Refining a nanobody against a halobacterial DUF59 protein

The target is a DUF59 domain-containing protein from Halobacteria, possibly one domain of a longer chain. The binder, a nanobody, meets it at a helix near the C-terminus, the tail beyond it, and a neighboring patch of strands and loops.

Target sequence: MSLLGGSEPEFDPVDAFTPDHLPEPGPFVREHDVLAGARHATVHEHVTDAFEEHDVYDATFGYNLARLSLDPRHPDAGFRYAEAADNGSDDVVLRVEFTPTTAFCPQAEPLAVGALRALRSTSEITHDAVELRIAERADNADQINERLATLSADGP

Starting nanobody: QVQLVESGGGSVQAGGSLRLSCAASGYTSSIVAVAWFRQAPGKGDERVAVIGTKYGSTNYADSVKGRFTISQDNAKNTVYLQMNSLKPEDTALYYCASLSIDSRLFKFDNWGQGTQVTVSS

A model of the two together, with the target as the first chain:
């Protein structure tokens, strides 16, 4: 039977920046310095390395969250990045927006919390802080994002 | 502009309880989270507890889990810290801070003056 062929889902090759396979920037990143091109690819490599190192597994996809941006079945899912700075500070915060494949994701909250913790644990991300929010596509995005806010980096 | 005023501090013996209040005024609709911080003598600031204002999500420092409870009364624009089973190492200046929806750097951007808690052996 396998001799007649059949397609298995394939991931796209690991890529630097593939605009056709990225979500539109949402509210968490849109009004900031949204990364594109090589800047996006560099940060994305560090992000996906962190997800692999910390086993950020998405039971809904059945694979590590690092591979979400490589799944050709869901070209509008994945991650967008922006940098935010303030006139009164040299600090730069990396804003990470996670766009899930569907509005219903029962694992979305533990997945988002795990992803944020992985990003904060890696030394490869050199920004002064990292924040992650789930895009408004998720039905419970507001509640998940409040939970993530309670885990925000420490004060001044 | 948001103003935060703490109350409820004082002295208690170890094993005792205190309840702190953080009353918010001004542009309180911008507040997405409130935290209690403490600064003990000779130590840096510690974020003790955080509550999200819309859904009531909470997060606690490991040092206070099971002993402290953060809560809110949104009708009164007040956040509380119930502190039970107090220990001498809980002695600190306790102050509340709020996180604005507009914070670009996700730093708590409004701070109270603090209320002293002293726990004697």
């Amino acid at each position: 039977m396998s001799l007649l062929g059949g397609s298995e889902p394939e991931f796209d090759p690991v890529d630097a920046f593939t605009p056709d396979h990225l979500p539109e920037p949402g509210p968490f990143v849109r009004e900031h310095d949204v990364l594109a091109g090589a800047r996006h690819a560099t940060v994305h490599e560090h992000v996906t390395d962190a997800f692999e190192e910390h086993d950020v597994y998405d039971a809904t996809f059945g694979y590590n969250l690092a591979r979400l941006s490589l799944d050709p079945r869901h070209p509008d899912a994945g991650f967008r990045y922006a940098e935010a700075a303030d006139n009164g500070s040299d600090d730069v915060v990396l804003r990470v927006e996670f766009t899930p494949t569907t509005a219903f994701c029962p694992q979305a909250e533990p997945l988002a919390v795990g992803a944020l913790r992985a990003l904060r644990s890696t030394s490869e991300i050199t920004h002064d802080a990292v924040e992650l929010r789930i895009a408004e596509r998720a039905d419970n995005a507001d509640q998940i994002n409040e939970r993530l806010a309670t885990l925000s980096a420490d004060g001044p | 502009q948001v103003q935060l005023v703490e109350s409820g501090g004082g002295s208690v013996q170890a094993g005792g309880s205190l309840r702190l209040s953080c009353a918010a005024s001004g542009y309180t609709s911008s507040i997405v989270a409130v935290a209690w911080f403490r600064q003990a003598p000779g130590k840096g600031d510690e974020r003790v507890a955080v509550i999200g204002t819309k859904y009531g999500s909470t997060n606690y420092a490991d040092s206070v889990k099971g002993r402290f409870t953060i809560s809110q009364d949104n009708a009164k624009n007040t956040v509380y810290l119930q502190m039970n089973s107090l220990k001498p190492e809980d002695t600190a200046l306790y102050y509340c801070a709020s996180l604005s929806i507009d914070s670009r750097l996700f730093k708590f951007d409004n701070w109270g003056q603090g209320t002293q808690v002293t726990v004697s052996s």

Every structure here is computed, and every effect on binding comes from a model's assessment of the interface, not from measurement. Residues are numbered sequentially along each chain, without an antibody numbering scheme. Each design adds mutations to the best sequence so far, called the template.

We begin in CDR2 with p.Tyr55Arg + p.Ser57Leu. Tyr55 lies against the target's helix at Asp142, Gln143 and Glu146, while Ser57 hydrogen-bonds to Glu146 and touches Arg147. The pair is predicted to diminish binding sharply. No reliable bound structure emerges. Arginine might seem suited to this acidic surface, but it may be a poor substitute for a flat ring.

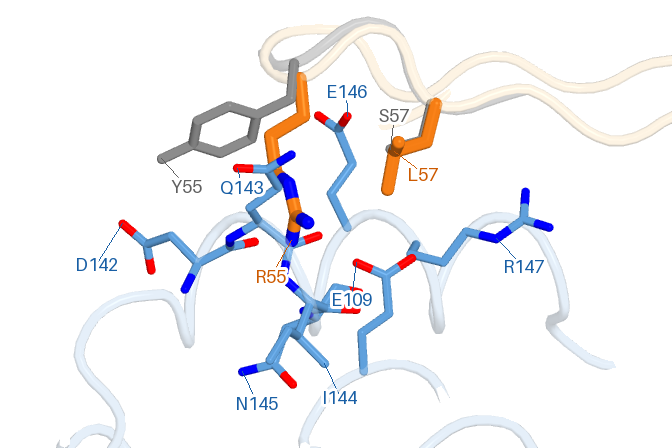
p.Tyr55Arg + p.Ser57Leu overlaid on the template's pose near target Asp142, Gln143, Glu146 and Arg147, with old side chains gray, new ones orange and target residues blue. Dashes in these pictures mark polar contacts in a single prediction; the discussion ignores those that don't recur across predictions.

In p.Thr53Ile + p.Lys54Glu, both original CDR2 residues make backbone hydrogen bonds to target Glu146, and Lys54 also forms a salt bridge with Asp142. The calculation strongly disfavors this design and cannot place it with confidence. A glutamate facing two target carboxylates is a plausible cause.

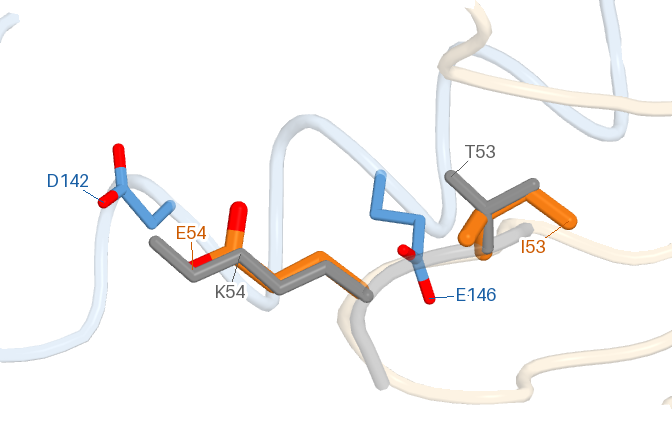
p.Thr53Ile + p.Lys54Glu overlaid on the template's pose beside target Asp142 and Glu146.

The design p.Val50Gln + p.Gly52Ile + p.Leu105Asn spans two loops. In CDR2, Val50 rests on target Thr150 and Gly52 grazes Glu146 and Thr150; in CDR3, Leu105 contacts Ala85, Asp86 and Val93. This is a much poorer predicted binder, with no dependable pose. Two greasy contacts turn polar and a glycine gains bulk, and any of these could be responsible.

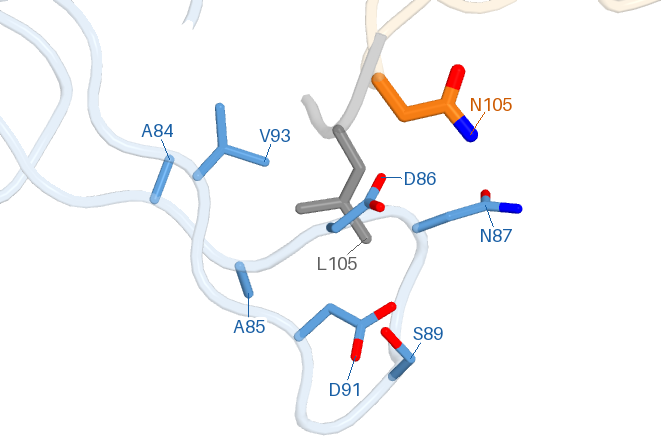
p.Leu105Asn near target Ala85, Asp86 and Val93.

Next comes p.Ser57Leu + p.Leu105Ile + p.Phe108Tyr. Ser57 hydrogen-bonds to the target's helix, Leu105 covers the patch around target Val93, and CDR3's Phe108 only brushes Gly155 in the tail. The combination is expected to enhance affinity and becomes the template. Leu57 gives up the side-chain hydrogen bond but lies along target Gln143, Glu146 and Arg147, whose carbon stems can suit a nonpolar neighbor. Ile105 keeps leucine's contacts, and Tyr108 hydrogen-bonds to the backbone of target Ala153. The credit cannot be divided, but leucine is evidently tolerated at 57, which casts suspicion on Arg55 in the first design.

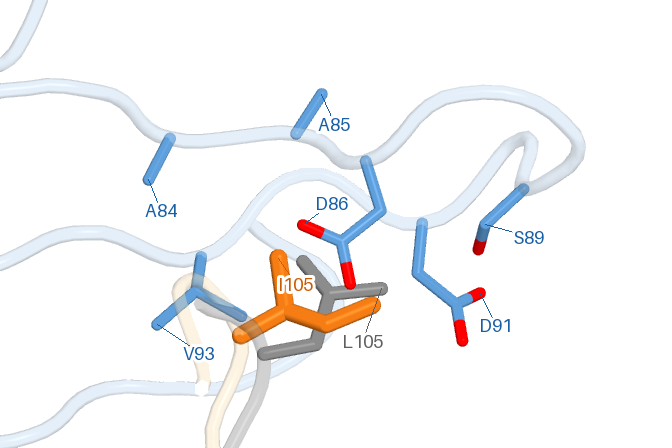
p.Leu105Ile near target Ala85, Asp86 and Val93.

With p.Tyr55Arg + p.Arg104Tyr, the ring on the helix changes along with a CDR3 arginine that, in this template, hydrogen-bonds to target His32, Ala85 and Arg95. These mutations are expected to hurt badly. The model finds no convincing complex, perhaps because both loops lose a support at once.

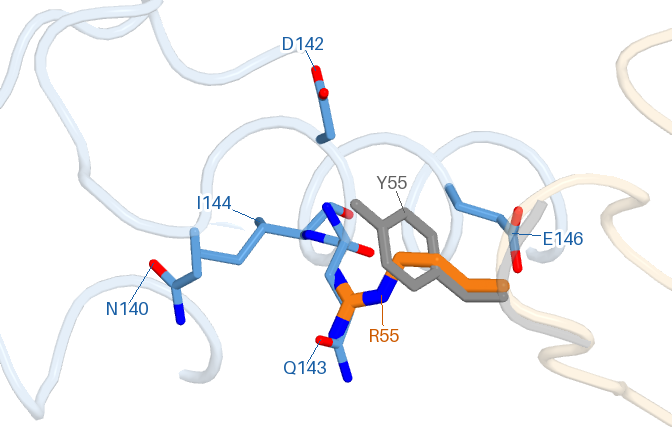
p.Tyr55Arg overlaid on the template's pose near target Asp142, Gln143 and Glu146.

The pair p.Tyr55Gln + p.Gly56Tyr moves the aromatic ring one place along CDR2, where both original residues bond to target Glu146 through their backbones. Predicted binding falls steeply, and the placement is uncertain. A ring at 56 may not replace one at 55, and losing glycine could strain the turn.

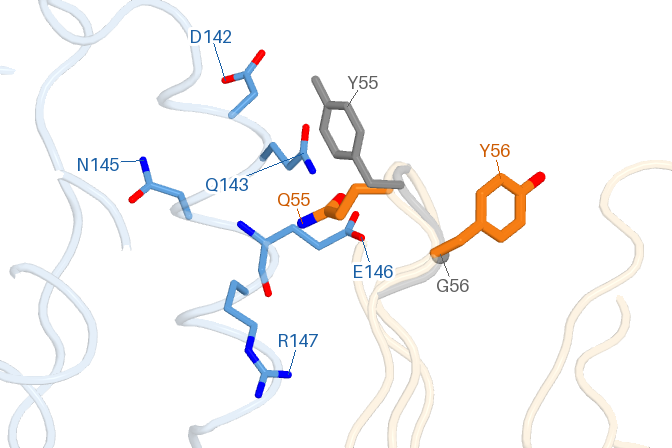
p.Tyr55Gln + p.Gly56Tyr overlaid on the template's pose along target Asp142, Gln143, Glu146 and Arg147.

In p.Tyr55Arg + p.Leu57Ile, the two residues replaced together cover the target's helix from Asp142 to Arg147. The result is heavily disfavored by the calculation, again without a trustworthy pose. Arg55 has now fared poorly with three different partners, making it the likelier culprit.

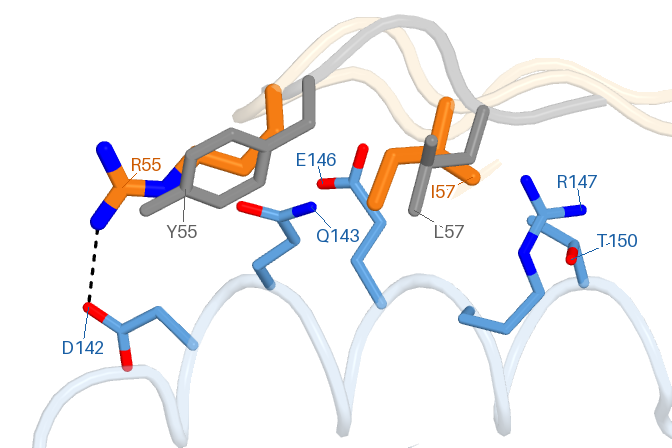
p.Tyr55Arg + p.Leu57Ile near target Asp142, Gln143, Glu146 and Arg147.

Turning to CDR3, p.Ile105Phe + p.Tyr108Phe alters the contact with target Ala85, Asp86 and Val93 and removes the hydroxyl that reaches Ala153. It is expected to reduce affinity greatly. Phe105 touches target Asn87 instead of Val93, Phe108 makes no hydrogen bond, and the binder's Arg104 loses its bond to Ala85. The ring at 105 may be too large to settle where isoleucine does.

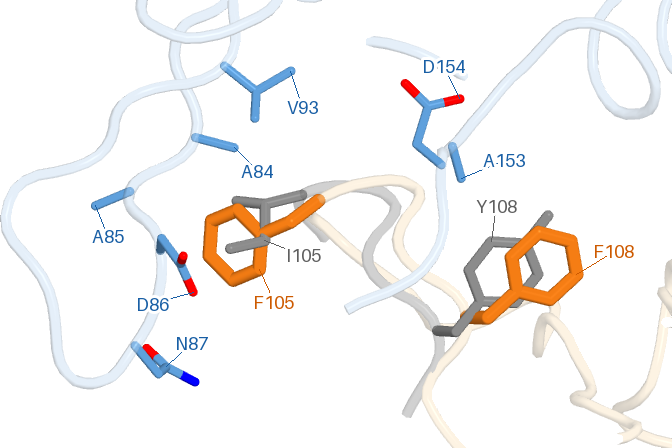
p.Ile105Phe + p.Tyr108Phe with target Ala85, Asp86, Asn87, Val93 and Ala153.

The CDR2 mutations p.Ile51Leu + p.Thr53Ser are conservative. Ile51 has no consistent target contact, and Thr53 now only skims target Glu146. This design is a better predicted binder, so it is the new template. Neither new residue gains a contact, although framework Arg47 now leans on target Ser152. The contacts do not really explain the gain; a subtle change in loop shape is possible.

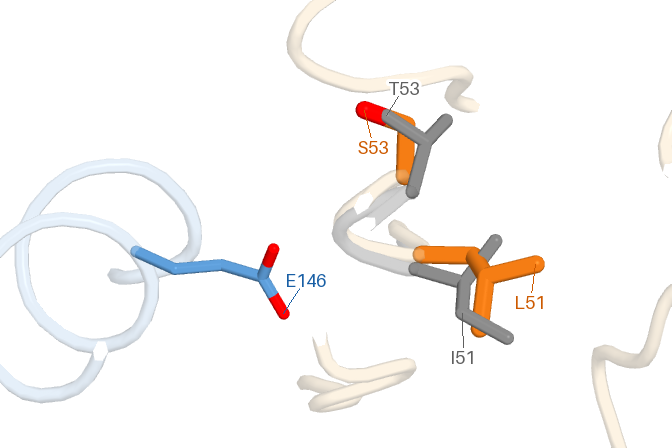
p.Ile51Leu + p.Thr53Ser with target Glu146.

Now consider p.Ile105Leu + p.Phe106Ile. Ile105 sits on target Ala85, Asp86 and Val93, and its CDR3 neighbor Phe106 on Phe28, Arg95 and Glu131. The changes are predicted to boost binding, and both pass into the template. The restored Leu105 also reaches target Ala84, while Ile106 retains all of phenylalanine's partners. Position 106 apparently needs no ring, and the two aliphatic side chains may fit better together.

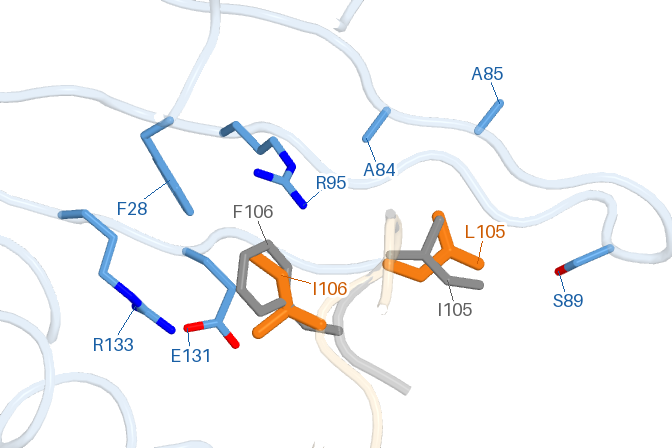
p.Ile105Leu + p.Phe106Ile near target Phe28, Ala84, Ala85, Arg95 and Glu131.

The design p.Ile106Ser + p.Lys107Glu replaces that isoleucine and the adjacent lysine, which pairs with target Asp91 and touches Asp154. It is expected to hurt considerably. Ser106 keeps only target Glu131, and Glu107 puts a negative charge beside Asp91. Lost nonpolar contact and charge repulsion probably both contribute.

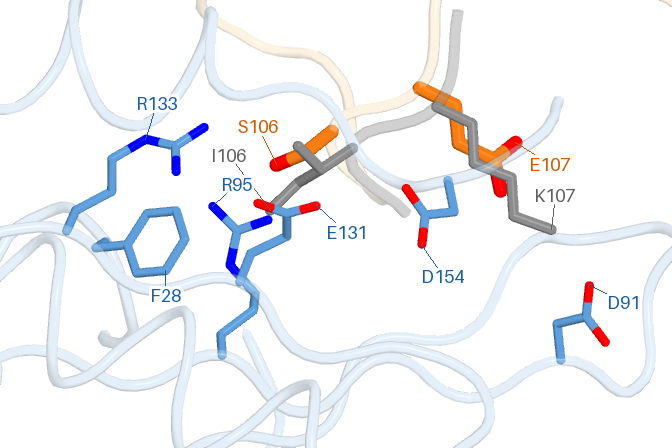
p.Ile106Ser + p.Lys107Glu near target Phe28, Asp91, Arg95 and Glu131.

In p.Gly56His + p.Arg104Ser + p.Leu105Asn, Gly56 starts out bonded to target Glu146, Arg104 to His32, Ala85 and Arg95, and Leu105 nestled against Ala84 to Asp86 and Val93. A far poorer predicted binder results. His56 preserves the backbone bond, but Ser104 scarcely reaches target Arg95 and Asn105 has no lasting contact. Short polar side chains seem unable to hold CDR3 on this patch.

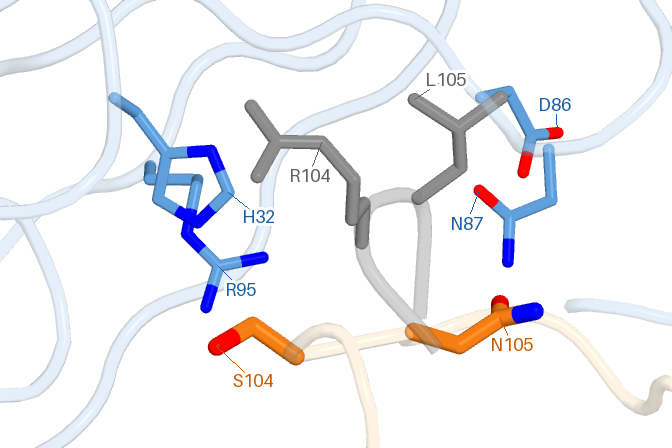
p.Arg104Ser + p.Leu105Asn, with the template overlaid on the new pose, near target His32, Asp86 and Arg95.

Another combination is p.Tyr55Phe + p.Leu57Arg + p.Leu105Ile, at two residues lining the target's helix and the leucine over target Val93. It is predicted to diminish binding substantially. Phe55 and Ile105 keep their predecessors' contacts. Arg57 gains a salt bridge to target Glu109 and a hydrogen bond to the Gln143 backbone, but lies close to the like-charged Arg147. Repulsion may offset those gains, though the contacts do not account well for so large a loss.

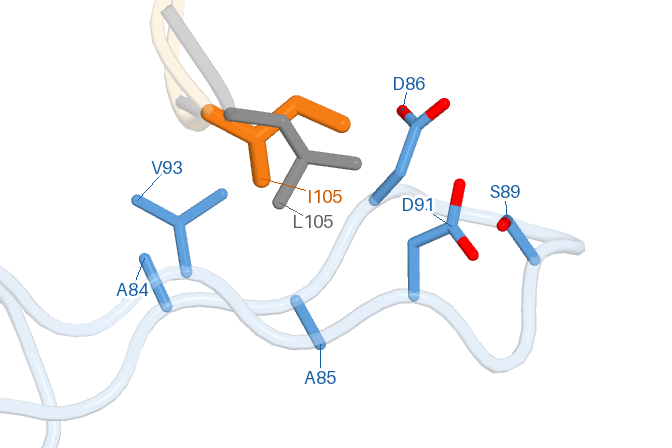
p.Leu105Ile among target Ala84, Ala85, Asp86 and Val93.

The pair p.Ser53Tyr + p.Leu57Arg changes a serine at the fringe of target Glu146 and the leucine lying on Glu146 and Arg147. The calculation disfavors it. Tyr53 adds no real contact, and Arg57 again bridges to target Glu109 while crowding Arg147. The milder loss suggests that Arg57 is not the whole story in the preceding design.

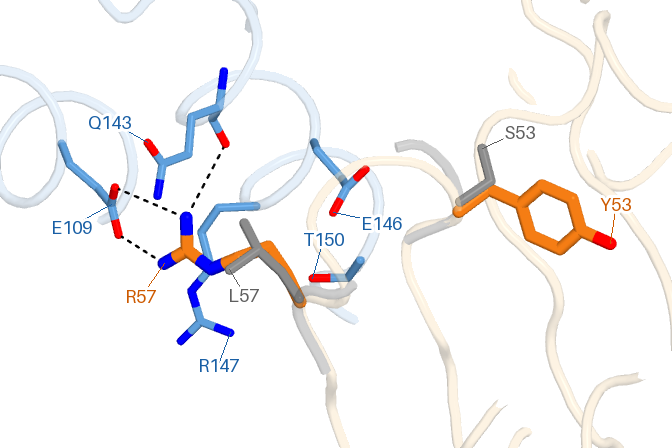
p.Ser53Tyr + p.Leu57Arg near target Glu109, Gln143, Glu146 and Arg147.

With p.Tyr55His + p.Arg104Lys + p.Tyr108Arg, the residues replaced are the ring on the helix, the arginine bonded to target His32, Ala85 and Arg95, and a tyrosine that now just grazes Asp154. Affinity is expected to drop a long way, and no credible pose is found. Histidine is smaller than tyrosine and lysine offers fewer hydrogen bonds than arginine, so similar chemistry may not be enough.

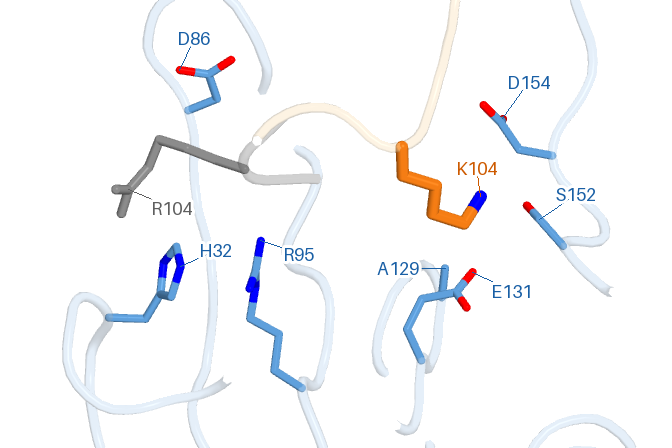
p.Arg104Lys overlaid on the template's pose near target His32, Asp86 and Arg95.

In p.Asn59Gln + p.Ser103Asp, CDR2's Asn59 rests on target Thr150, and CDR3's Ser103 makes a backbone hydrogen bond to target Arg95. This pair is strongly disfavored by the calculation. Gln59 additionally reaches target Leu151, but Asp103 loses the bond and forms no salt bridge with Arg95. The binder's Arg104, Leu105 and Lys107 also shed contacts, suggesting that CDR3 has shifted.

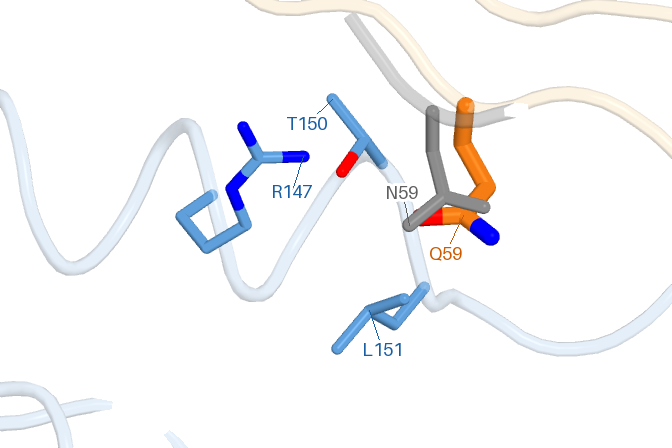
p.Asn59Gln near target Arg147, Thr150 and Leu151.

The best design overall is the template that emerged from p.Ile105Leu + p.Phe106Ile. Relative to the start it carries p.Ile51Leu + p.Thr53Ser + p.Ser57Leu + p.Phe106Ile + p.Phe108Tyr. It is a much better predicted binder, with a confidently modelled interface.

Final nanobody: QVQLVESGGGSVQAGGSLRLSCAASGYTSSIVAVAWFRQAPGKGDERVAVLGSKYGLTNYADSVKGRFTISQDNAKNTVYLQMNSLKPEDTALYYCASLSIDSRLIKYDNWGQGTQVTVSS

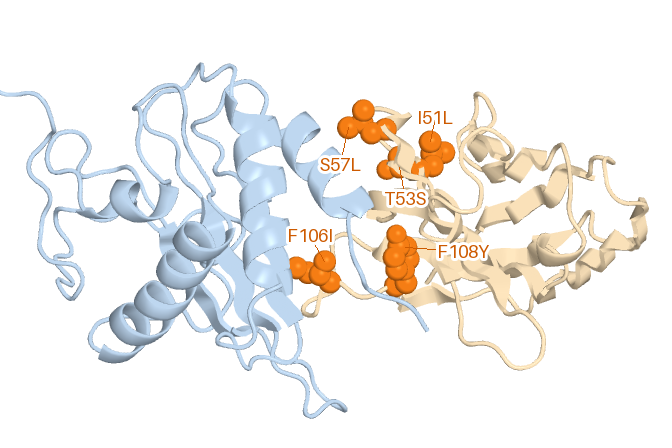
The whole final complex, with the target pale blue, the binder pale orange and side chains that differ from the start as orange spheres.

The predictions favor a binder that grips two surfaces. On the target's helix, CDR2 backbone groups bond to Glu146 and Arg147, supported by a positive Lys54 opposite Asp142, a flat Tyr55, a small Gly56 and a nonpolar Leu57. On the strands and loops, CDR3 uses the backbone of Ser103 and the long, hydrogen-bonding Arg104, aliphatic side chains at 105 and 106 against target Val93 and Phe28, and a positive Lys107 opposite Asp91. Framework residues, including Arg47 and Trp111, hold the target's tail.

Because mutations always come in groups, the preferences at single positions remain inferences. The predictions argue against acids at binder positions 54, 103 and 107, replacing Tyr55 or Arg104, arginine at 57 beside target Arg147, a ring at 105, and short polar residues at 105 or 106. They favor modest changes in shape that leave the existing charge pairs intact.